Researcher: How does a nanobody grip a helical surface where acidic side chains crowd around exposed hydrophobic ones? That is the problem posed by this site on a phage protein from Listeria.

The target sequence is: MKFSVVEMLEIAIDARRLLADEIFRCEGALMSASHPAKIRRLKRKFEQSTKRHSEVQVSIEKLSKIEVELWGDEK

The starting nanobody is: QVQLQESGGGLVQPGGSLRLSCAASGSTFRVLAMGWYRQTPGNQRELVATIFKKGSILYADSLKGRFTISRENAENTVYLQMNSLKPEDTAIYYCKYAIRTGGGGSTRYWGQGTQVTVSS

The two are predicted to dock like this:
Amino acid sequence: MKFSVVEMLEIAIDARRLLADEIFRCEGALMSASHPAKIRRLKRKFEQSTKRHSEVQVSIEKLSKIEVELWGDEK
Amino acid sequence: QVQLQESGGGLVQPGGSLRLSCAASGSTFRVLAMGWYRQTPGNQRELVATIFKKGSILYADSLKGRFTISRENAENTVYLQMNSLKPEDTAIYYCKYAIRTGGGGSTRYWGQGTQVTVSS
């Protein structure tokens, strides 16, 4: 076993923060962008990052539930 | 071997505040995370908050920003500041430390629990 649930949780939380930062930057850049090609690229990146953020959030919820269950087994 | 000592629980009126403390003694080398869980009668334990080795923090969504976890880096002490307390926050609050073992896994240490009761 290479990573504990606790370590996987911290990795996932860091990933969520980085994705949230990227989403924020895309929103800001879209407010000032006027070139159609740039707008399309930013929208695609925003959509991809938002989808990945949601997937990571689900993983955090799953890992947190596993950690609570392990607490009961160790008690 | 790690031993945890919790304090700060008690009876408080709705809208009040409490600060829970958990001090770890013994071998605390390789701490991966410190945190708080709570349990109400007849229900499963739920995460309240965790602060990780590198400083990342995870809160349960249901807290709505009312609780804040913090730590003293050198003292292996973790705190839970609880504000705007509601009757549904009534529970036994447990602290937890997770320590990395030499074999690449982890061991979890749990406190005895401290009762928090929110009632008029």
């Amino acid at each position: 076993m290479k990573f504990s649930v606790v370590e996987m949780l911290e990795i996932a939380i860091d990933a969520r923060r980085l994705l949230a930062d990227e989403i924020f930057r895309c929103e800001g850049a879209l407010m000032s962008a006027s070139h159609p090609a740039k707008i399309r690229r930013l929208k695609r990146k925003f959509e991809q990052s938002t989808k990945r953020h949601s997937e990571v959030q689900v993983s955090i919820e799953k890992l947190s539930k596993i950690e609570v269950e392990l607490w009961g087994d160790e008690k | 071997q790690v031993q945890l000592q919790e304090s700060g629980g008690g009876l408080v009126q709705p809208g009040g505040s409490l600060r829970l403390s958990c001090a770890a003694s013994g071998s605390t080398f390789r701490v991966l995370a410190m945190g708080w869980y709570r349990q109400t009668p007849g229900n499963q334990r739920e995460l309240v908050a965790t602060i990780f080795k590198k400083g990342s923090i995870l809160y349960a969504d249901s807290l709505k920003g009312r609780f804040t976890i913090s730590r003293e880096n050198a003292e292996n002490t973790v705190y839970l500041q609880m504000n705007s307390l509601k009757p549904e926050d009534t529970a036994i609050y447990y602290c937890k430390y997770a320590i990395r073992t030499g074999g690449g896994g982890s061991t979890r240490y749990w406190g005895q629990g401290t009762q928090v009761t929110v009632s008029s």

Modeller: The structures are computed, and every change in binding is a prediction rather than a measurement. Numbering runs sequentially along each chain, without an antibody scheme. Each step mutates the running best nanobody.

Researcher: Should S56G/L58I, in CDR2, bind worse than the starting design?

Modeller: Yes, it is predicted to bind worse. Originally, S56 rests against target E10 and hydrogen-bonds to target D14, while L58 contacts target I13 and I60. The variant has no reliable pose, and this step cannot separate the two mutations.

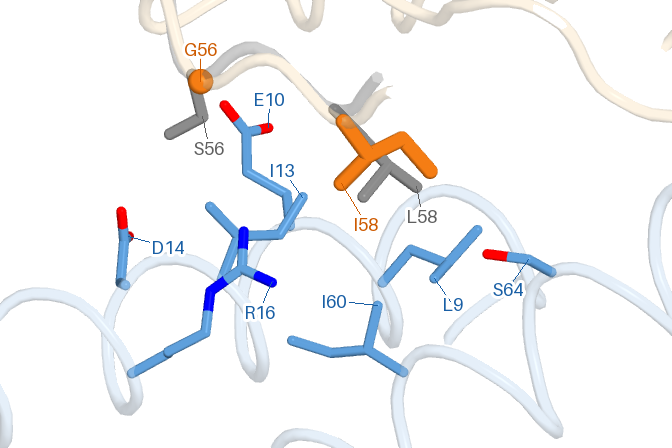
S56G/L58I near target E10, I13, D14 and I60, with old side chains gray, new ones orange and target residues blue. Only one of the repeated predictions is pictured each time, with dashes for its possible hydrogen bonds; only those that persist from model to model count as bonds in the text.

Researcher: Is L32F/R100E a poorer binder than the running best?

Modeller: Yes, a poorer one in the prediction. L32 in CDR1 touches target E7, and R100 in CDR3 forms a salt bridge with it. Reversing that charge plausibly causes repulsion, but the variant's placement is uncertain, and the bulkier phenylalanine could also contribute.

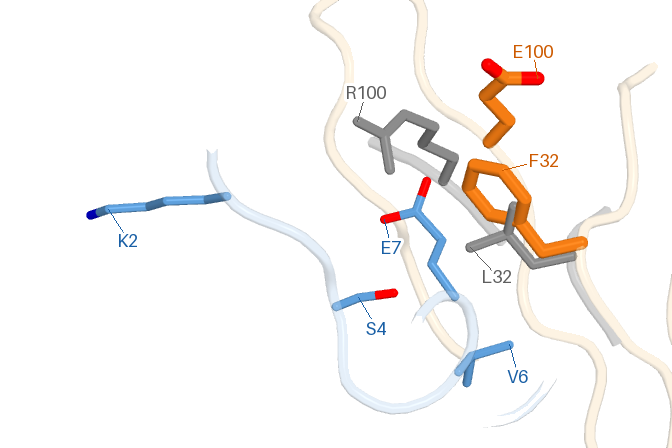
L32F/R100E near target V6 and E7.

Researcher: Is L58I alone bad news for binding?

Modeller: Yes, predicted binding suffers, and again no dependable pose emerges. Isoleucine branches closer to the backbone, so it may fit target I13 and I60 less well than leucine. The starting design stays.

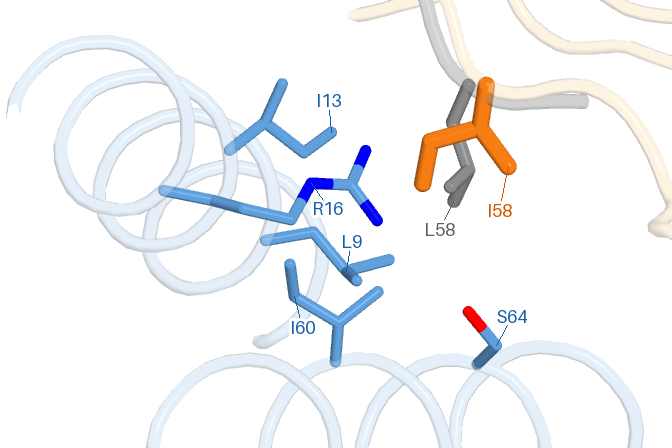
L58I beside target I13 and I60.

Researcher: Should K54R/G104D bind worse than the running best?

Modeller: No, it is expected to bind better, and becomes the running best. In CDR2, R54 retains lysine's packing and backbone hydrogen bond with target E10, and adds salt bridges to target E10 and D14. In CDR3, D104 leans on target K2, which glycine only grazed. Framework G111 gains a backbone hydrogen bond to target K75, while S56 stops packing against target E10. Arginine's broad charged group may suit the neighbouring acids, though neither mutation is isolated here.

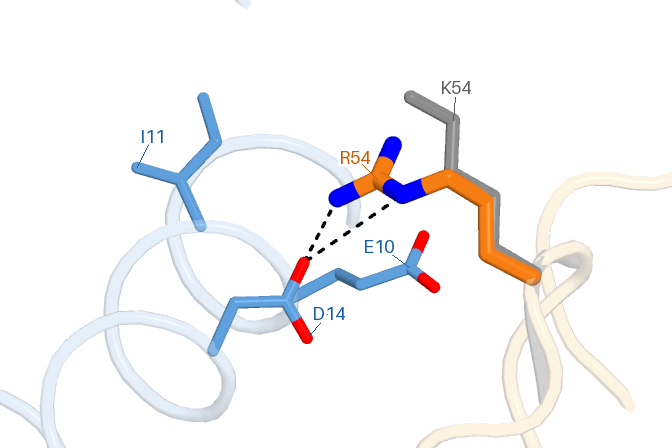
K54R with target E10, I11 and D14.

Researcher: Does T101D/S106D, in CDR3, make a poorer binder?

Modeller: No, an equivalent one as modelled, so it is not kept. Position 101 has no lasting target contact with either side chain. D106 hydrogen-bonds to target S4, which serine only brushed, without evident benefit.

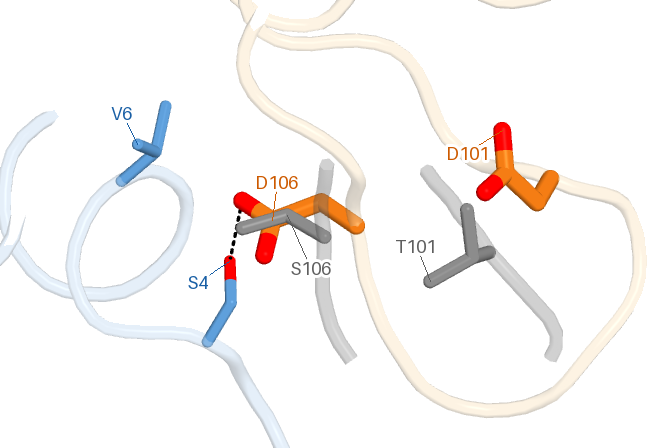
T101D/S106D with target S4 and V6.

Researcher: Does S106D by itself hurt binding?

Modeller: No, the prediction is neutral, and serine stays. Here D106 only skims target S4 and V6. L32 loses its contact with target E7, and G111 its bond to target K75, apparently at little cost.

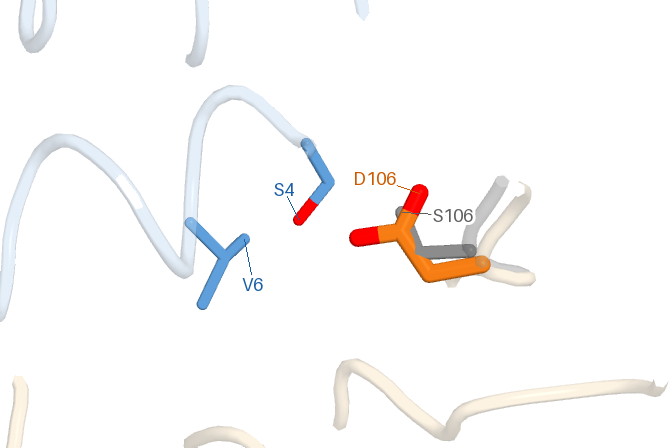
S106D near target S4 and V6.

Researcher: Should we expect weaker binding from S56H?

Modeller: Yes, predicted binding is far worse than for the running best. The small CDR2 serine hydrogen-bonds to target D14, whereas the histidine variant cannot be placed with confidence. Its ring may be too large to sit so near the helix.

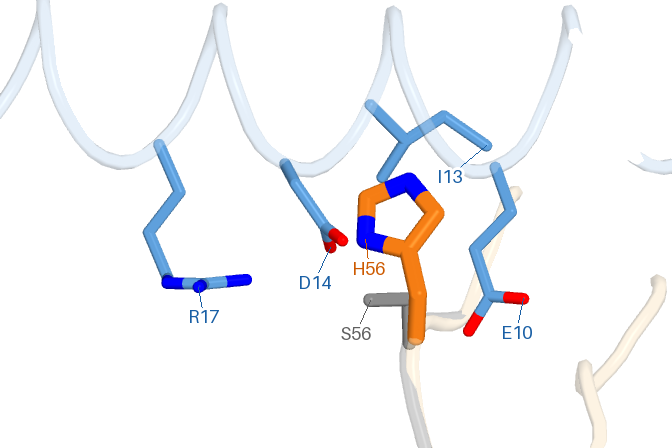
S56H, laid onto the earlier design's pose, near target E10, I13, D14 and R17.

Researcher: Is A98V/G102S, in CDR3, a poorer binder?

Modeller: No, it is a far better binder in the prediction, and both mutations carry forward. V98 contacts target V6 as alanine did, and now L32 and A33 in CDR1 join it there. S56 gains a backbone hydrogen bond to target E10, while G111 loses its bond to target K75. Position 102 makes no stable contact before or after. Valine plausibly completes a hydrophobic cluster around target V6, although a contribution from G102S cannot be excluded.

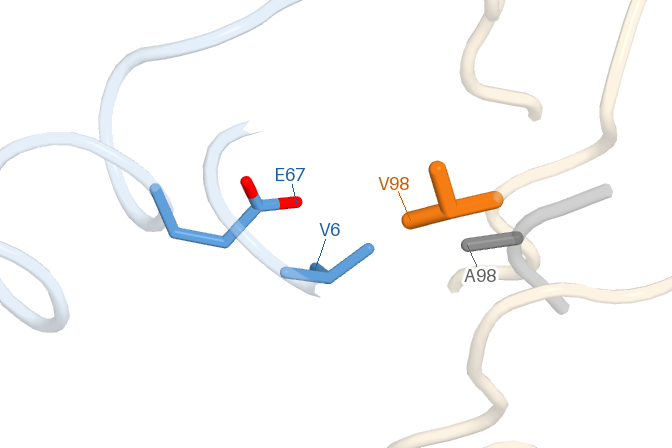
A98V with target V6 and E67.

Researcher: On this background, is S106D bad news?

Modeller: No, computed binding is about the same, and it is not adopted. S106 now bonds to target E74 through both backbone and side chain. Aspartate keeps the backbone bond and trades the other for one to target S4, apparently an even exchange.

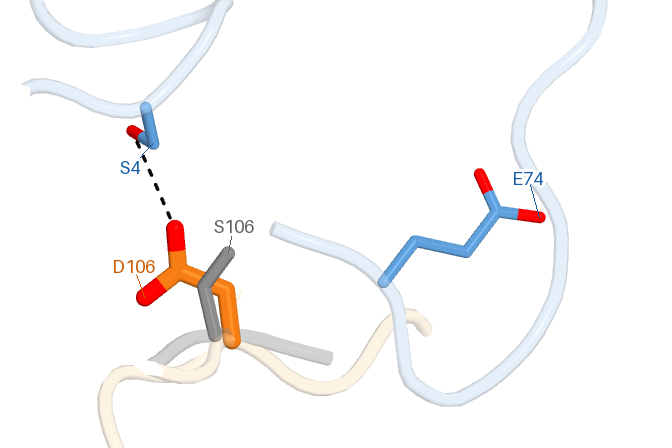
S106D with target S4 and E74.

Researcher: Should A33I bind worse than the running best?

Modeller: Yes, it is expected to bind far worse. This CDR1 position still contacts target V6, but S56 loses its hydrogen bonds to target E10. The larger side chain may overfill the cluster and push CDR2 away from the helix.

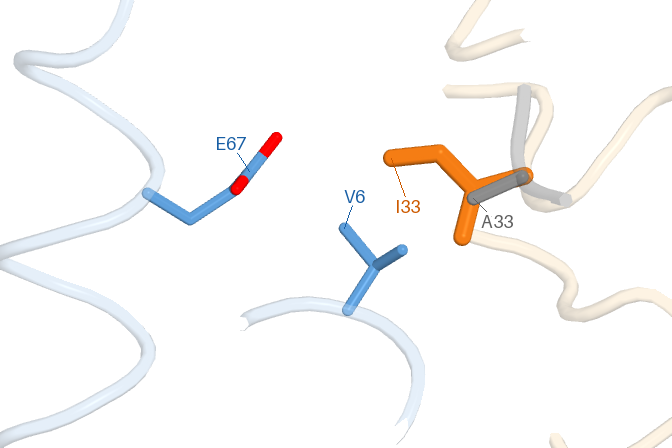
A33I with target V6 and E67.

Researcher: Is F52L/K53R, in CDR2, a poorer binder?

Modeller: Yes, poorer as modelled. F52 spans target V6, L9, E10 and I13, whereas leucine misses I13. K53's salt bridge to target E7 gives way to a backbone hydrogen bond from R53 to target E10. L58 picks up target L9, but S56 loses its backbone bond to target E10. Either the reduced hydrophobic coverage or the lost charge pair could be responsible.

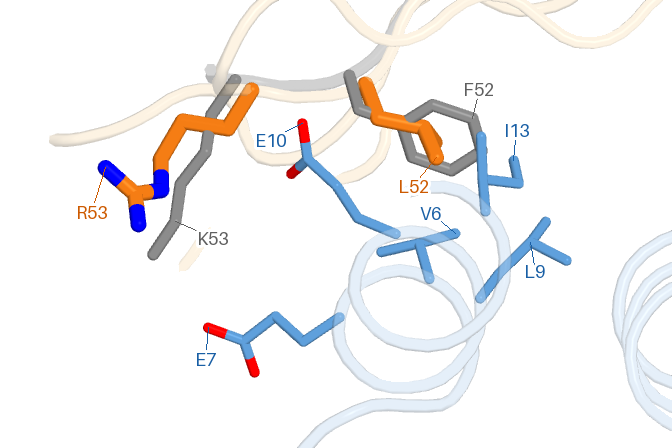
F52L/K53R along target V6, E7, L9, E10 and I13.

Researcher: Does binding suffer with S56A?

Modeller: No, predicted binding rises, making this the running best. Alanine gives up serine's side-chain hydrogen bonds to target E10 and D14, keeps the backbone bond and packing with E10, and adds contact with target I13. A hydroxyl must shed water to bond at an interface, so a small nonpolar group may be the better bargain here.

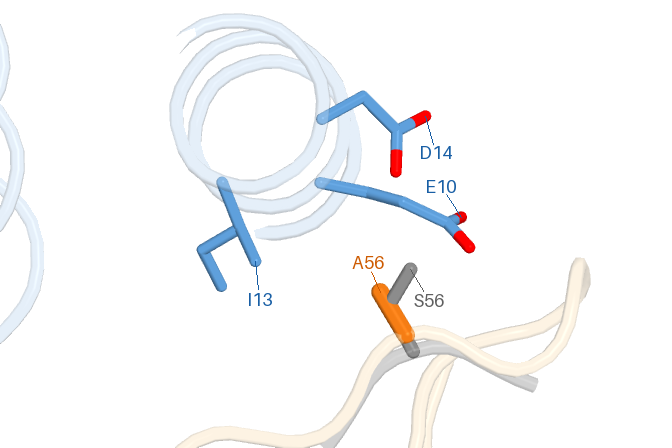
S56A beside target E10, I13 and D14.

Researcher: With A56 in place, should S106D bind worse?

Modeller: Yes, this time it is predicted to bind worse. D106 again bonds to target S4 and the backbone of target E74, but its charge now sits close to that glutamate. T107 loses packing and a hydrogen bond with target D73, and R108 loses a bond to target G72. Repulsion may be unsettling this stretch of CDR3.

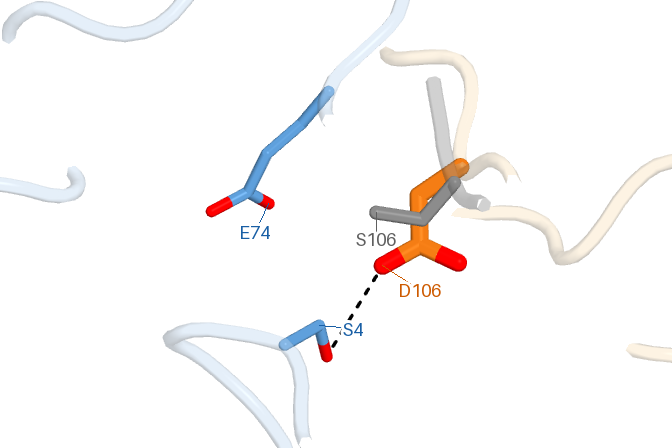
S106D near target S4 and E74.

Researcher: Does G55Y/T107H make a poorer binder?

Modeller: Yes, a far poorer one in the prediction. G55 in CDR2 makes a backbone hydrogen bond to target E10, which tyrosine hardly reaches. T107 in CDR3 bonds to and rests on target D73, while histidine finds no steady partner. A56 also loses its bond to target E10 and contact with target I13, and S106 its backbone pairing with target E74. Both loops seem disturbed by the added bulk, so neither mutation can take sole blame.

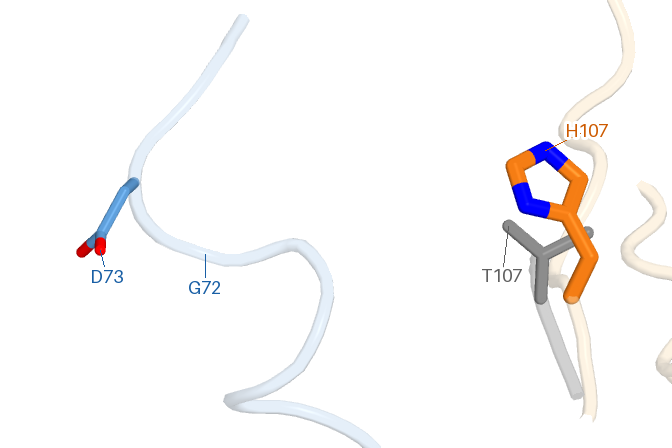
T107H near target G72 and D73.

Researcher: Is D104Y bad news for binding?

Modeller: No, it is computed to be neutral, and is not kept. The CDR3 aspartate now only brushes target M1 and K2, and tyrosine just grazes K2. K96 gains a hydrogen bond to the backbone of target L70, with no apparent payoff.

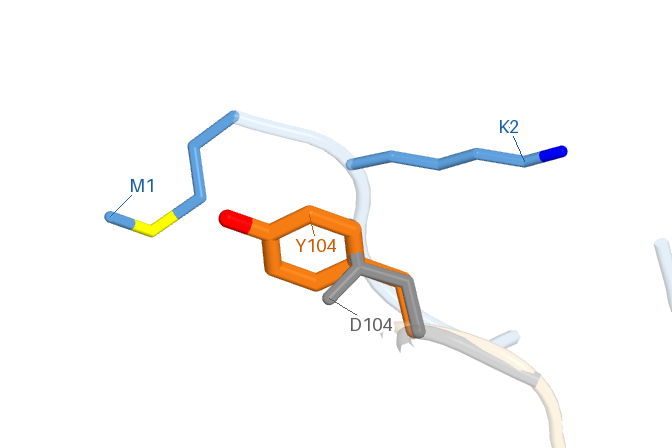
D104Y near target M1 and K2.

Researcher: Should R108Y, in CDR3, bind worse than the running best?

Modeller: Yes, far worse, according to the prediction. R108 forms salt bridges with target E67 and E74 while lying along the target's L70, W71 and G72. Tyrosine preserves some packing and the backbone pairing with target G72, but loses the salt bridges. S106 and T107 also lose contacts with target E74 and D73, respectively. The positive charge probably helps hold this acidic tail in place.

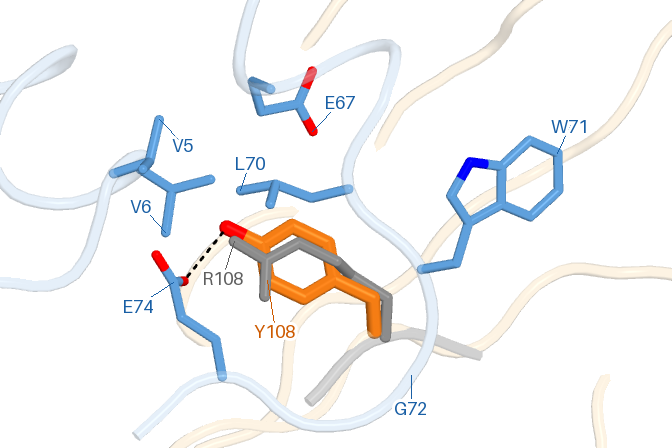
R108Y among target E67, L70, W71, G72 and E74.

Researcher: Is D104G a poorer binder?

Modeller: No, it is modelled as equivalent, and D104 stays. Aspartate's glancing contacts with target M1 and K2 become a faint touch on M1. Since restoring glycine costs nothing evident, K54R probably supplied the gain from K54R/G104D.

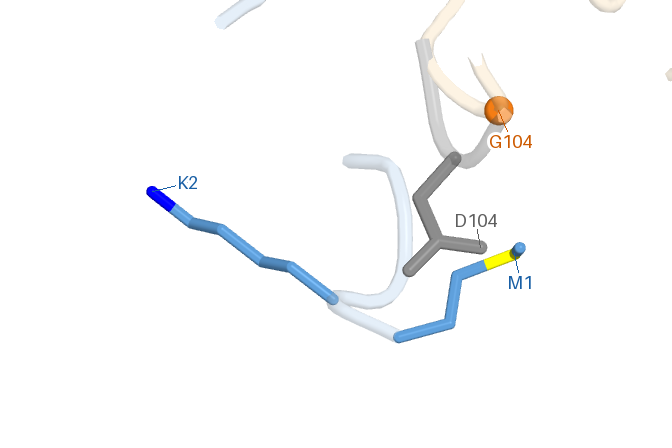
D104G near target M1 and K2.

Researcher: Which design comes out best overall?

Modeller: The one carrying K54R/S56A/A98V/G102S/G104D. It is predicted to bind far better than the start, with a confidently modelled interface.

Its sequence is: QVQLQESGGGLVQPGGSLRLSCAASGSTFRVLAMGWYRQTPGNQRELVATIFKRGAILYADSLKGRFTISRENAENTVYLQMNSLKPEDTAIYYCKYVIRTSGDGSTRYWGQGTQVTVSS

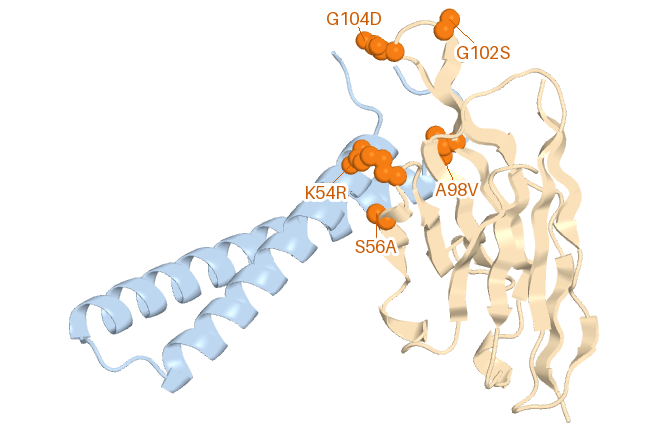
The whole final complex, with the target pale blue, the nanobody pale orange and side chains that differ from the start as orange spheres.

Researcher: What does this target want from a binder?

Modeller: The predictions favor closely fitted hydrophobic contacts bordered by positive charge. The nanobody's L32, A33 and V98 surround target V6, while F52, A56 and L58 cover target I13. Framework Y37 meets target V68, and R45 and W110 meet target W71, though these positions are untested. Basic side chains answer the acids: R54 for target E10 and D14, R100 for target E7, K96 for target E67, and R108 for target E67 and E74.

They also favor small residues at binder positions 33, 55 and 56, and serine and threonine at 106 and 107 to hydrogen-bond with the target's tail, while position 104 tolerates variety. They argue against bulk at 33 or 56, isoleucine at 58 and removing the charge at 108. Aspartate at 106 is neutral at best. On the weaker evidence of paired mutations, they also discourage shrinking F52, enlarging G55 or T107, and reversing the charge of R100.